Designing a small binder for the ribosomal protein bS18 alanine N-acetyltransferase

The site on this acetyltransferase, from a bacterium of the FCB group, posed a mixed chemical problem. Its strands and loops presented aromatic and aliphatic side chains that a binder could bury, but among them lay acidic and basic groups that would need either water or a polar partner. Wherever binding is described below, it is a prediction drawn from a modeled interface, and neither structures nor outcomes were measured.

Target sequence: MIQIQDVVIGLMTPLHLPQVLEIERASYPDPWTQATFMRELNASKIAVTIVAHQDDTVCGYIISWMILEEVHIGNVAVASEYRRHGIGRMMMEWLLEEGIQRGCTFSTLEVRRSNQAAQLMYQNLGFRAVGCRKTYYSEPVEDAIVMLKSL

Starting binder, 89 residues: SEEDFIEAFFAFLRDYEPNPRGEPKVQLFLEFALIILYRKYGPGASGTLVDGTIRIDFDIDPEEGRARVYLQNASSKDFSLTVPISELQ

Modelled complex:
Amino acid sequence: MIQIQDVVIGLMTPLHLPQVLEIERASYPDPWTQATFMRELNASKIAVTIVAHQDDTVCGYIISWMILEEVHIGNVAVASEYRRHGIGRMMMEWLLEEGIQRGCTFSTLEVRRSNQAAQLMYQNLGFRAVGCRKTYYSEPVEDAIVMLKSL
Amino acid sequence: SEEDFIEAFFAFLRDYEPNPRGEPKVQLFLEFALIILYRKYGPGASGTLVDGTIRIDFDIDPEEGRARVYLQNASSKDFSLTVPISELQ
């Protein structure tokens, strides 16, 4: 059993990228490249990218954008061996608090209709479904549920 | 700030290489761009933003109740987005 008290949330750095890319490739059939991640790290005025790590091991990451009054959750991934230990929730809570500190008043995200585990986690964090984007995802093609939380 | 977003958006577009997961980010950022343009110029506005080889045309049509943006970038495919004006308020 993973000891949750040993997990630390912090900003992503280039040193994290080899492990972040490993998680990305295992999580998505159409993964982002190292160059794409580096662009997010360098676009720090609106991009907020975080990792959860235990010692030198990256357990998960979130890529988000804070634009106007909104925290938009872009990517949330947790390494398979660390799932169902609350790490996704820990990262989300950290990020939403950072959004509040920056003056954001709500958060939005998209999630695959088939991803019930993620939807339940977002519901437990106070997100609610507010819309649908038809055929939003590819590989495979699937609708997205749009979820929103007031902060 | 709005200026921070616009700067980041053009920086993103200058280095953008097409991929399936990049298209949703372009669409999201075009939505934010329309919100900002609507806040700044209001309904009935149209115009063009240019940065190097990147051209963004927009039109906010209150009679049709829709706002449009068309993005041309010489190094990638064009994008377009049409949304109800109600989504910009």
């Amino acid at each position: 059993m993973i000891q949750i008290q040993d997990v630390v949330i912090g900003l992503m750095t280039p040193l994290h990228l080899p492990q972040v890319l490993e998680i990305e490739r295992a999580s998505y059939p159409d993964p982002w490249t190292q160059a794409t991640f580096m662009r997010e790290l360098n676009a720090s005025k609106i991009a907020v990218t975080i990792v959860a790590h235990q010692d030198d091991t990256v357990c998960g990451y979130i890529i988000s954008w804070m634009i106007l009054e909104e925290v938009h959750i872009g990517n949330v991934a947790v390494a398979s061996e660390y799932r169902r230990h609350g790490i996704g929730r820990m990262m989300m809570e950290w990020l939403l608090e950072e959004g509040i500190q920056r003056g954001c008043t709500f958060s939005t995200l998209e999630v695959r209709r088939s991803n019930q585990a993620a939807q339940l986690m977002y519901q437990n964090l106070g997100f609610r479904a507010v819309g649908c984007r038809k055929t939003y995802y590819s590989e495979p093609v699937e609708d997205a549920i749009v979820m929103l939380k007031s902060l | 700030s709005e200026e921070d977003f616009i700067e980041a958006f053009f920086a993103f577009l200058r280095d953008y290489e097409p991929n399936p997961r990049g298209e949703p980010k372009v669409q999201l950022f075009l939505e934010f761009a329309l919100i900002i343009l609507y806040r700044k110029y209001g309904p009935g506005a149209s115009g063009t933003l240019v940065d190097g080889t990147i051209r963004i045309d927009f039109d906010i049509d209150p009679e049709e109740g829709r706002a449009r943006v068309y993005l041309q970038n010489a190094s990638s495919k064009d994008f377009s987005l049409t949304v109800p004006i109600s989504e910009l308020q």

The starting binder met the target through its first two helices. On helix 1, D4 paired with target K45, F5 touched target I67 and A8 touched target I46. On helix 2, L28, F29, F32, I35 and I36 covered a largely nonpolar surface that included target W65, I67 and L68. Binder R21, K25, E31 and R39 formed salt bridges with target E24, E40, R133 and E69, respectively. Each variant was built on the working design, the best one up to that point, and compared with it.

D4V/L28H/I35L was predicted to bind far more weakly, and no reliable complex emerged. The swaps removed the acid facing target K45, put a polar ring where leucine had lain against target W65 and H72, and reshaped the side chain beside target L68. Any of these could have contributed, and the starting binder remained the working design.

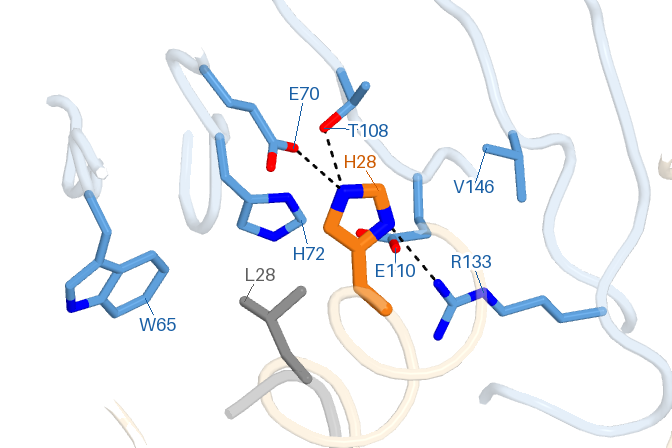
L28H near target W65, E70 and H72, with the old side chain in gray, the new one in orange and target residues in blue. These views use one predicted model apiece and draw its polar contacts as dashes; the discussion ignores those that don't recur across predictions.

F29W, on helix 2, left predicted binding about the same and was not kept. Phenylalanine had reached target I46, W65 and I67. Tryptophan held I46 and W65 but not I67, and binder L28 lost touch with target W65. The larger ring apparently fitted without adding anything useful.

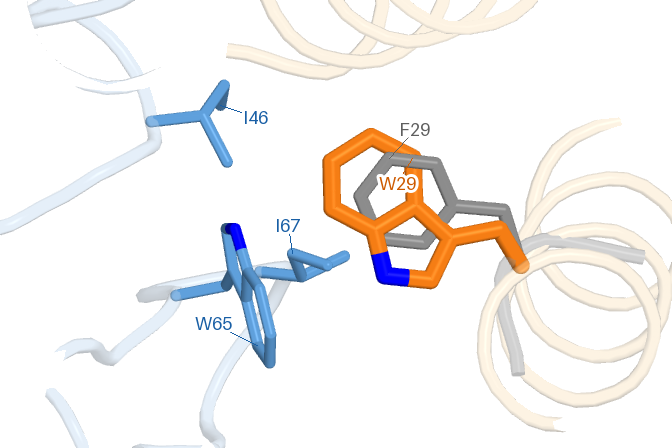
F29W beside target I46, W65 and I67.

D4L/D15R/K25D was computed to be strongly unfavorable and was dropped, with no dependable placement on the target. Binder D4 could no longer pair with target K45, and position 15, which had grazed target R39, now shared its positive charge. K25D put an acid where lysine had paired with target E40 and rested against target W65. Poorer charge matching was a plausible cause, though no single swap could be blamed.

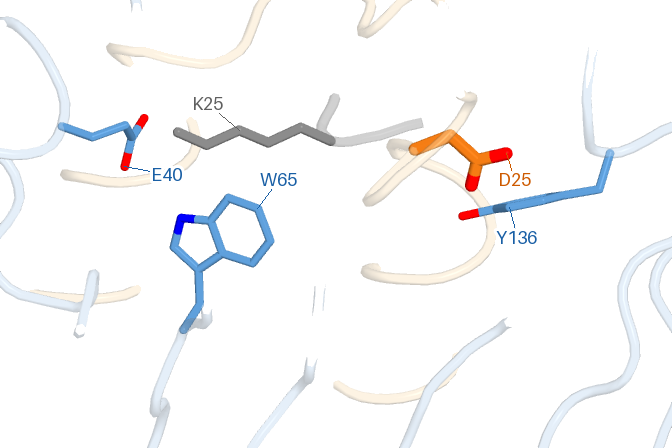
K25D near target E40, W65 and Y136.

F32Y was predicted to stabilize the complex and became the working design. On helix 2, tyrosine kept the ring's contacts with target I67 and E70, reached target L68 and added a hydrogen bond to E70. The binder also shifted. Its N19 and G22 gained hydrogen bonds to target T36 and Y136, and its P20 met target W32, while binder P24, F29 and I36 lost contact with target Y136, W65 and L68, respectively. The benefit may have come from the hydroxyl, the new seating or both.

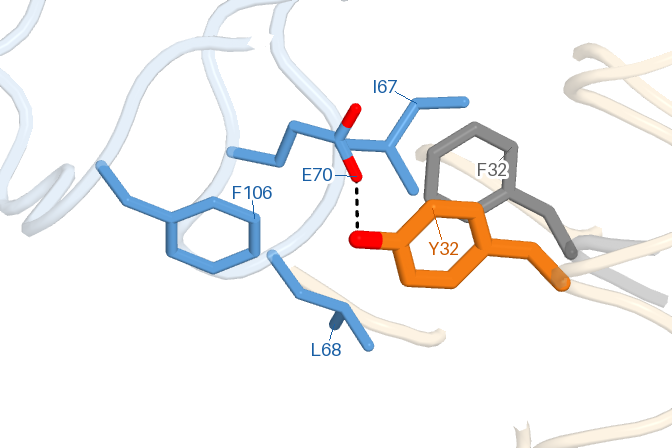
F32Y among target I67, L68, E70 and F106.

F5L gave a much poorer predicted binder, for which no trustworthy complex was obtained, and it was discarded. The phenylalanine on helix 1 had leaned against target I67. Leucine was still hydrophobic, so the size or flat shape of the ring probably mattered, either at the interface or in holding the binder's helices together.

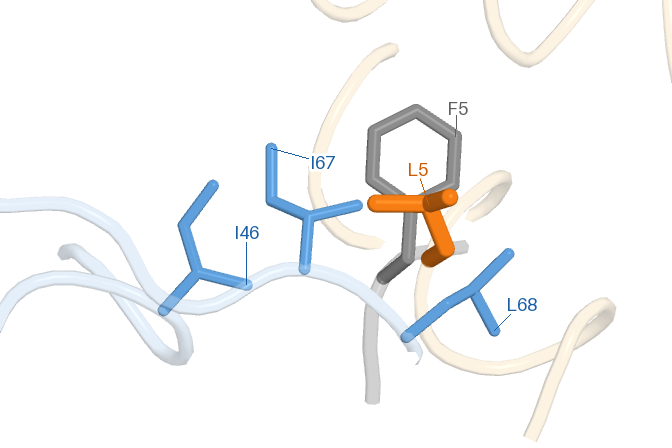
F5L near target I46, I67 and L68.

S1Y was expected to be a far weaker binder and was not carried forward. The N-terminal serine had only brushed target L68, whereas tyrosine settled against it and the binder moved. Binder E7 gained a salt bridge to target K45, and binder P24 and F29 regained target Y136 and W65. However, the contacts that binder N19, P20 and G22 had acquired with F32Y vanished, a trade that may have outweighed the gains.

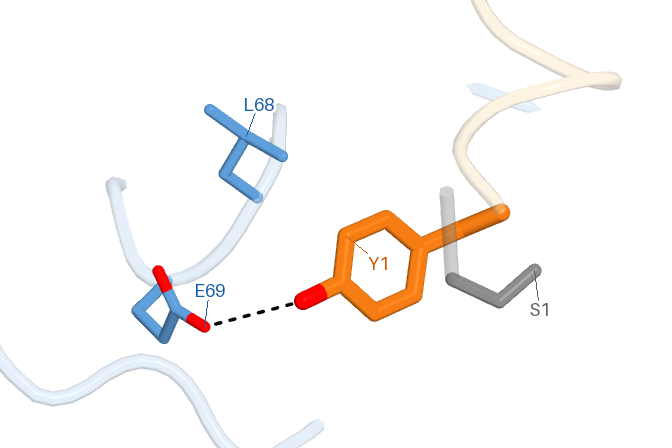
S1Y beside target L68 and E69.

P24R was predicted to bind more tightly and joined F32Y in the working design. Proline, early in helix 2, had been touching target W65 and G74, while arginine lay against target Y136, a suitable aromatic partner for a long cationic side chain. The binder shifted again, bringing its D4 into a salt bridge with target K45, its E17 against target T33 and its F29 back to target W65. Binder N19 lost its bond to target T36, and binder P20 left target D30 and W32.

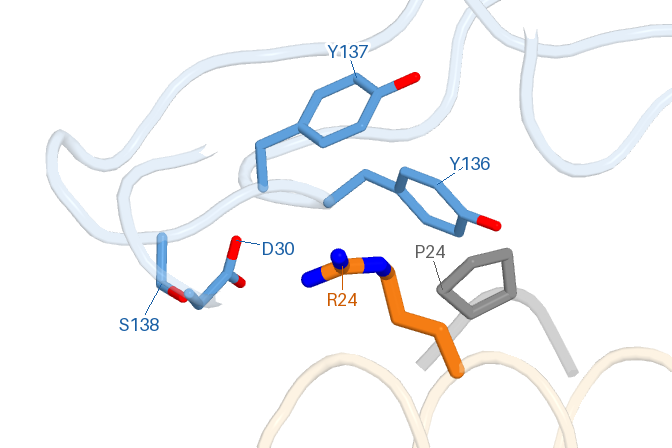
P24R near target D30, Y136, Y137 and S138, with the old binder laid onto the new pose.

P20Y/R21H/R39H was predicted to destabilize the complex severely and was rejected. At the start of helix 2, Y20 made new contacts with target D30, Y137 and S138. H21 stayed against target W32 but offered only a hydrogen bond to target E24, where arginine had made a salt bridge. Farther along, binder H39 lost target L68 and the salt bridge to target E69. The binder's D15 and E17 also let go of target R39 and T33. The lost charge pairs were a likely cost, although the swaps were not separated.

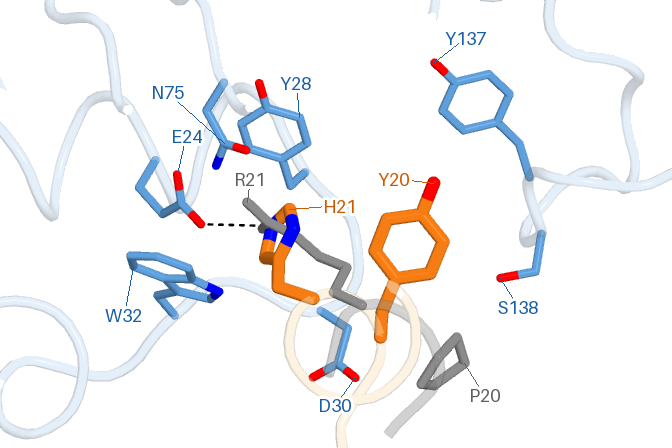
R21H and P20Y near target E24, Y28, D30, W32, Y137 and S138.

R24T was computed to be unfavorable, so arginine stayed. Threonine still touched target Y136, and the contacts alone did not explain the decline. Lost length or charge could have mattered, as could the poor fit of a beta-branched residue in a helix.

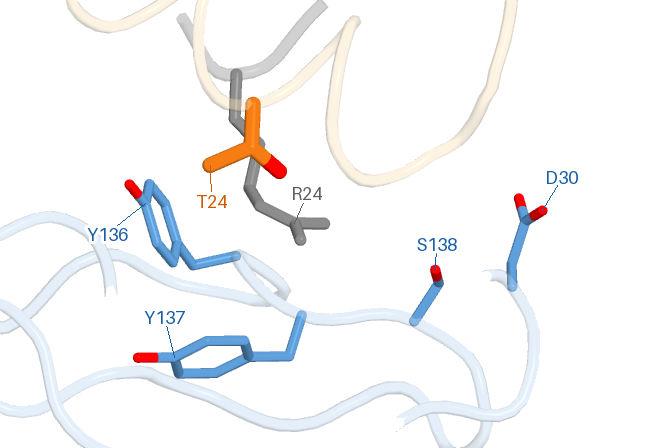
R24T near target D30, Y136 and Y137.

R24M was also a poorer predicted binder and was set aside. Methionine reached both target Y136 and Y137, though binder E17 lost target T33. Since a long neutral side chain did not replace arginine either, positive charge near these rings and target D30 seemed a reasonable explanation, even without a salt bridge.

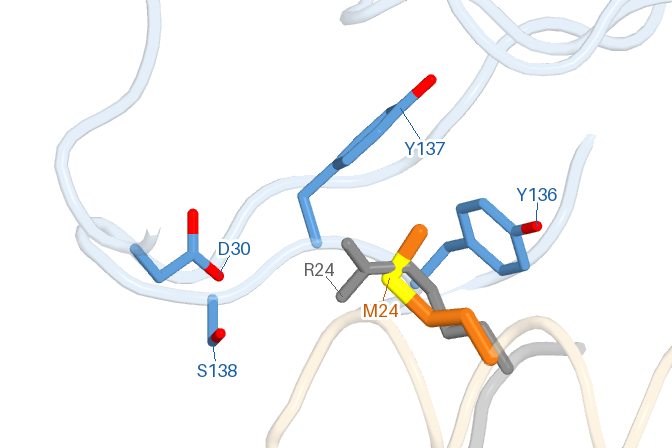
R24M near target D30, Y136 and Y137.

N19H was computed to be roughly neutral and was not adopted. Asparagine, in the loop between the helices, had no lasting contact by this stage. Histidine lay against target D30 and hydrogen-bonded to the backbone of target D30 and P31, and binder E2 met target L68. These gains may have been offset as binder D15 lost its salt bridge to target R39 and binder E17 slipped off target T33.

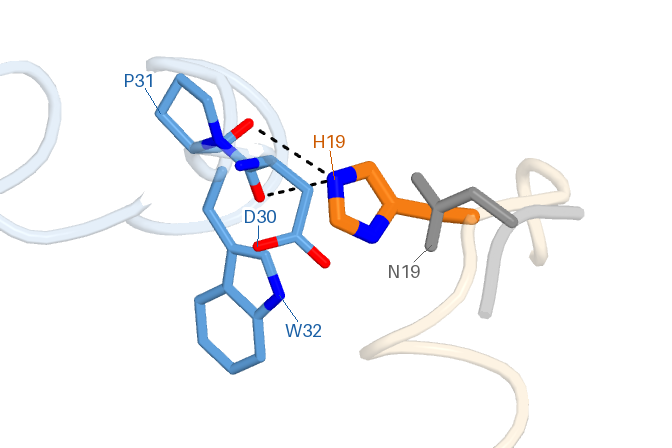
N19H beside target D30, P31 and W32.

E2D was predicted to bind much more weakly and was discarded. Both acids, at the start of helix 1, only skimmed target L68, and the contact lost was a distant one, between binder E17 and target T33. The contacts did not account for so large an effect.

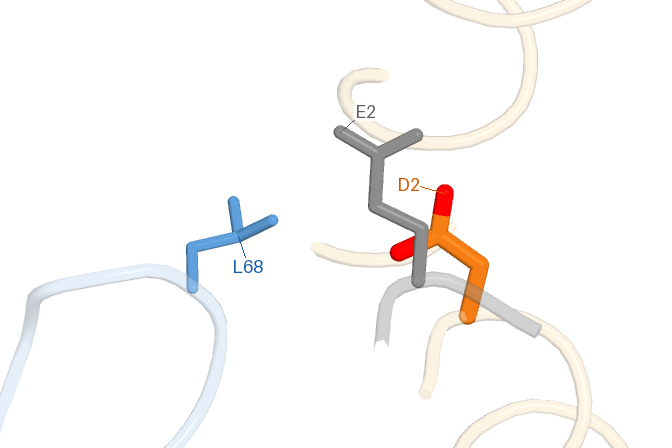
E2D near target L68.

E17Q/R21M/I36V was expected to be a weaker binder and was not kept. In the loop, Q17 lost the hydrogen bonds that glutamate had made to target T33 and T36. M21 remained against target W32 but could not replace arginine's salt bridge to target E24 or its bond to the target D30 backbone. V36 still touched target L68, as binder E2 now did, while binder D4, L28 and I35 each lost contacts. Missing polar anchors probably contributed, but their shares could not be assigned.

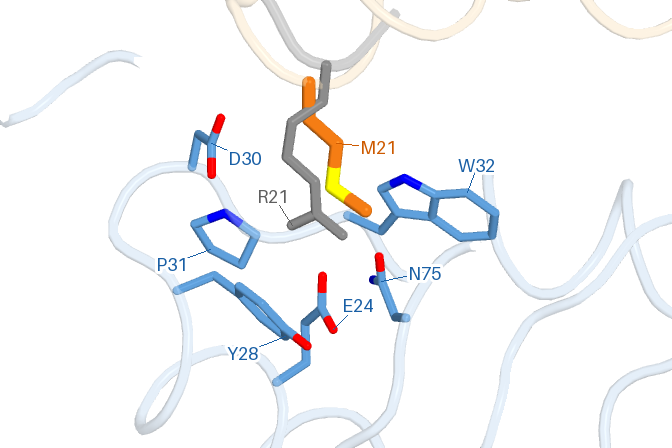
R21M among target E24, Y28, D30, W32 and N75.

Y16L made no appreciable difference to predicted binding, and tyrosine was retained. Neither side chain at this loop position held a contact with the target, consistent with a residue outside the interface.

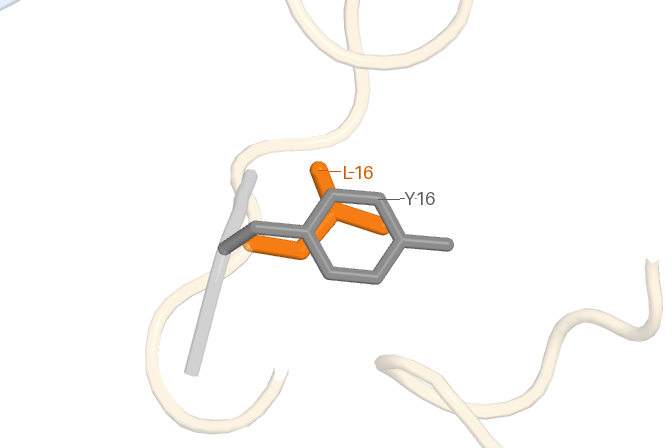
Y16L, with no target residue close enough to be drawn.

N19H/G22N/Y32F was predicted to stabilize the complex and became the working design. H19 bonded to the backbone of target D30 and P31 and lay against target D30 and W32. N22 hydrogen-bonded to target W32, where glycine had no steady contact. The return to F32 gave up hydrogen bonds to target E70 and H72 but kept the ring against target I67 and E70. Binder E17 traded its packing against target T33 for a salt bridge to target R39, replacing that of binder D15, and binder R24 reached target Y137. Because N19H alone had been neutral, the gain seemed to need one or both of the other swaps, perhaps through H19 and N22 engaging target W32 together.

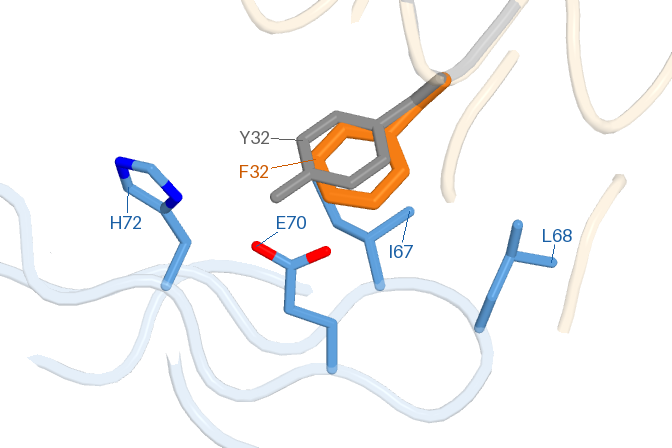
Y32F beside target I67, L68, E70 and H72.

K25R was computed to be unfavorable, and lysine stayed. Both side chains paired with target E40 and rested against target W65, so the contacts offered no explanation. The bulkier guanidinium group may have fitted less comfortably.

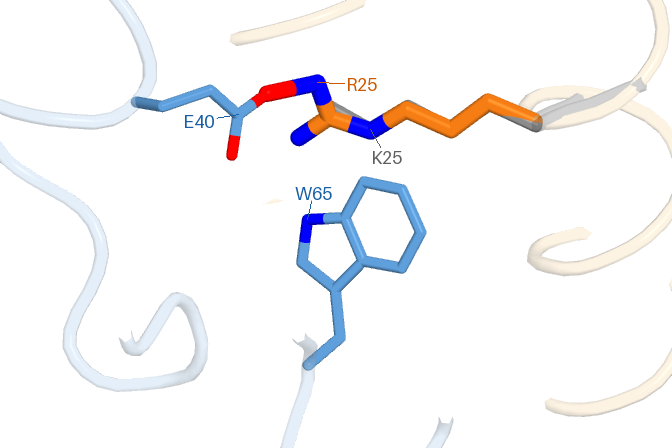
K25R beside target E40 and W65.

The best design overall was the one produced by N19H/G22N/Y32F. It differed from the start by N19H/G22N/P24R, was predicted to bind far more tightly, and had a confidently modeled interface.

Final binder: SEEDFIEAFFAFLRDYEPHPRNERKVQLFLEFALIILYRKYGPGASGTLVDGTIRIDFDIDPEEGRARVYLQNASSKDFSLTVPISELQ

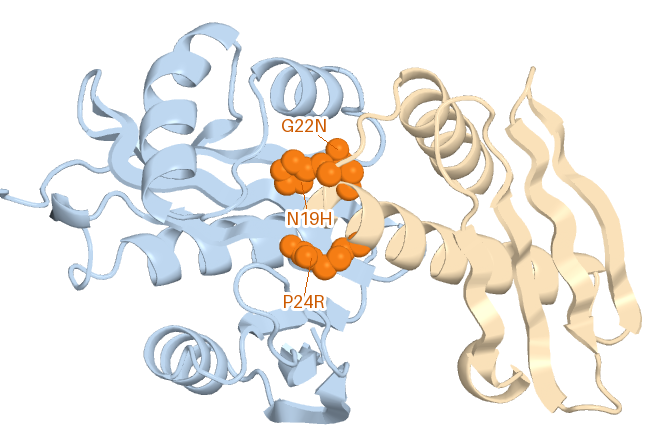
The whole final complex, with the target in pale blue, the binder in pale orange and the side chains that differ from the start as orange spheres.

The predictions favored a hydrophobic center with matched polar groups around it. Binder F5, A8, L28, F29, F32, I35 and I36 covered target I46, W65, I67 and L68. Position 5 preferred phenylalanine to leucine, position 29 tolerated tryptophan, and position 32 accepted phenylalanine or tyrosine, depending on context. Around them, the favored design placed acids at binder 4, 17 and 31, facing target K45, R39 and R133, and bases at binder 21, 25 and 39, facing target E24, E40 and E69. Lysine was preferred at 25, and arginine at 24 against target Y136 and Y137. Histidine at 19 and asparagine at 22, tested as part of a combination, supplied hydrogen bonds to the target loop from D30 to W32. The predictions argued against tyrosine at binder position 1, aspartate at 2, threonine or methionine at 24, and sets of swaps that removed salt bridges, even when new contacts appeared elsewhere.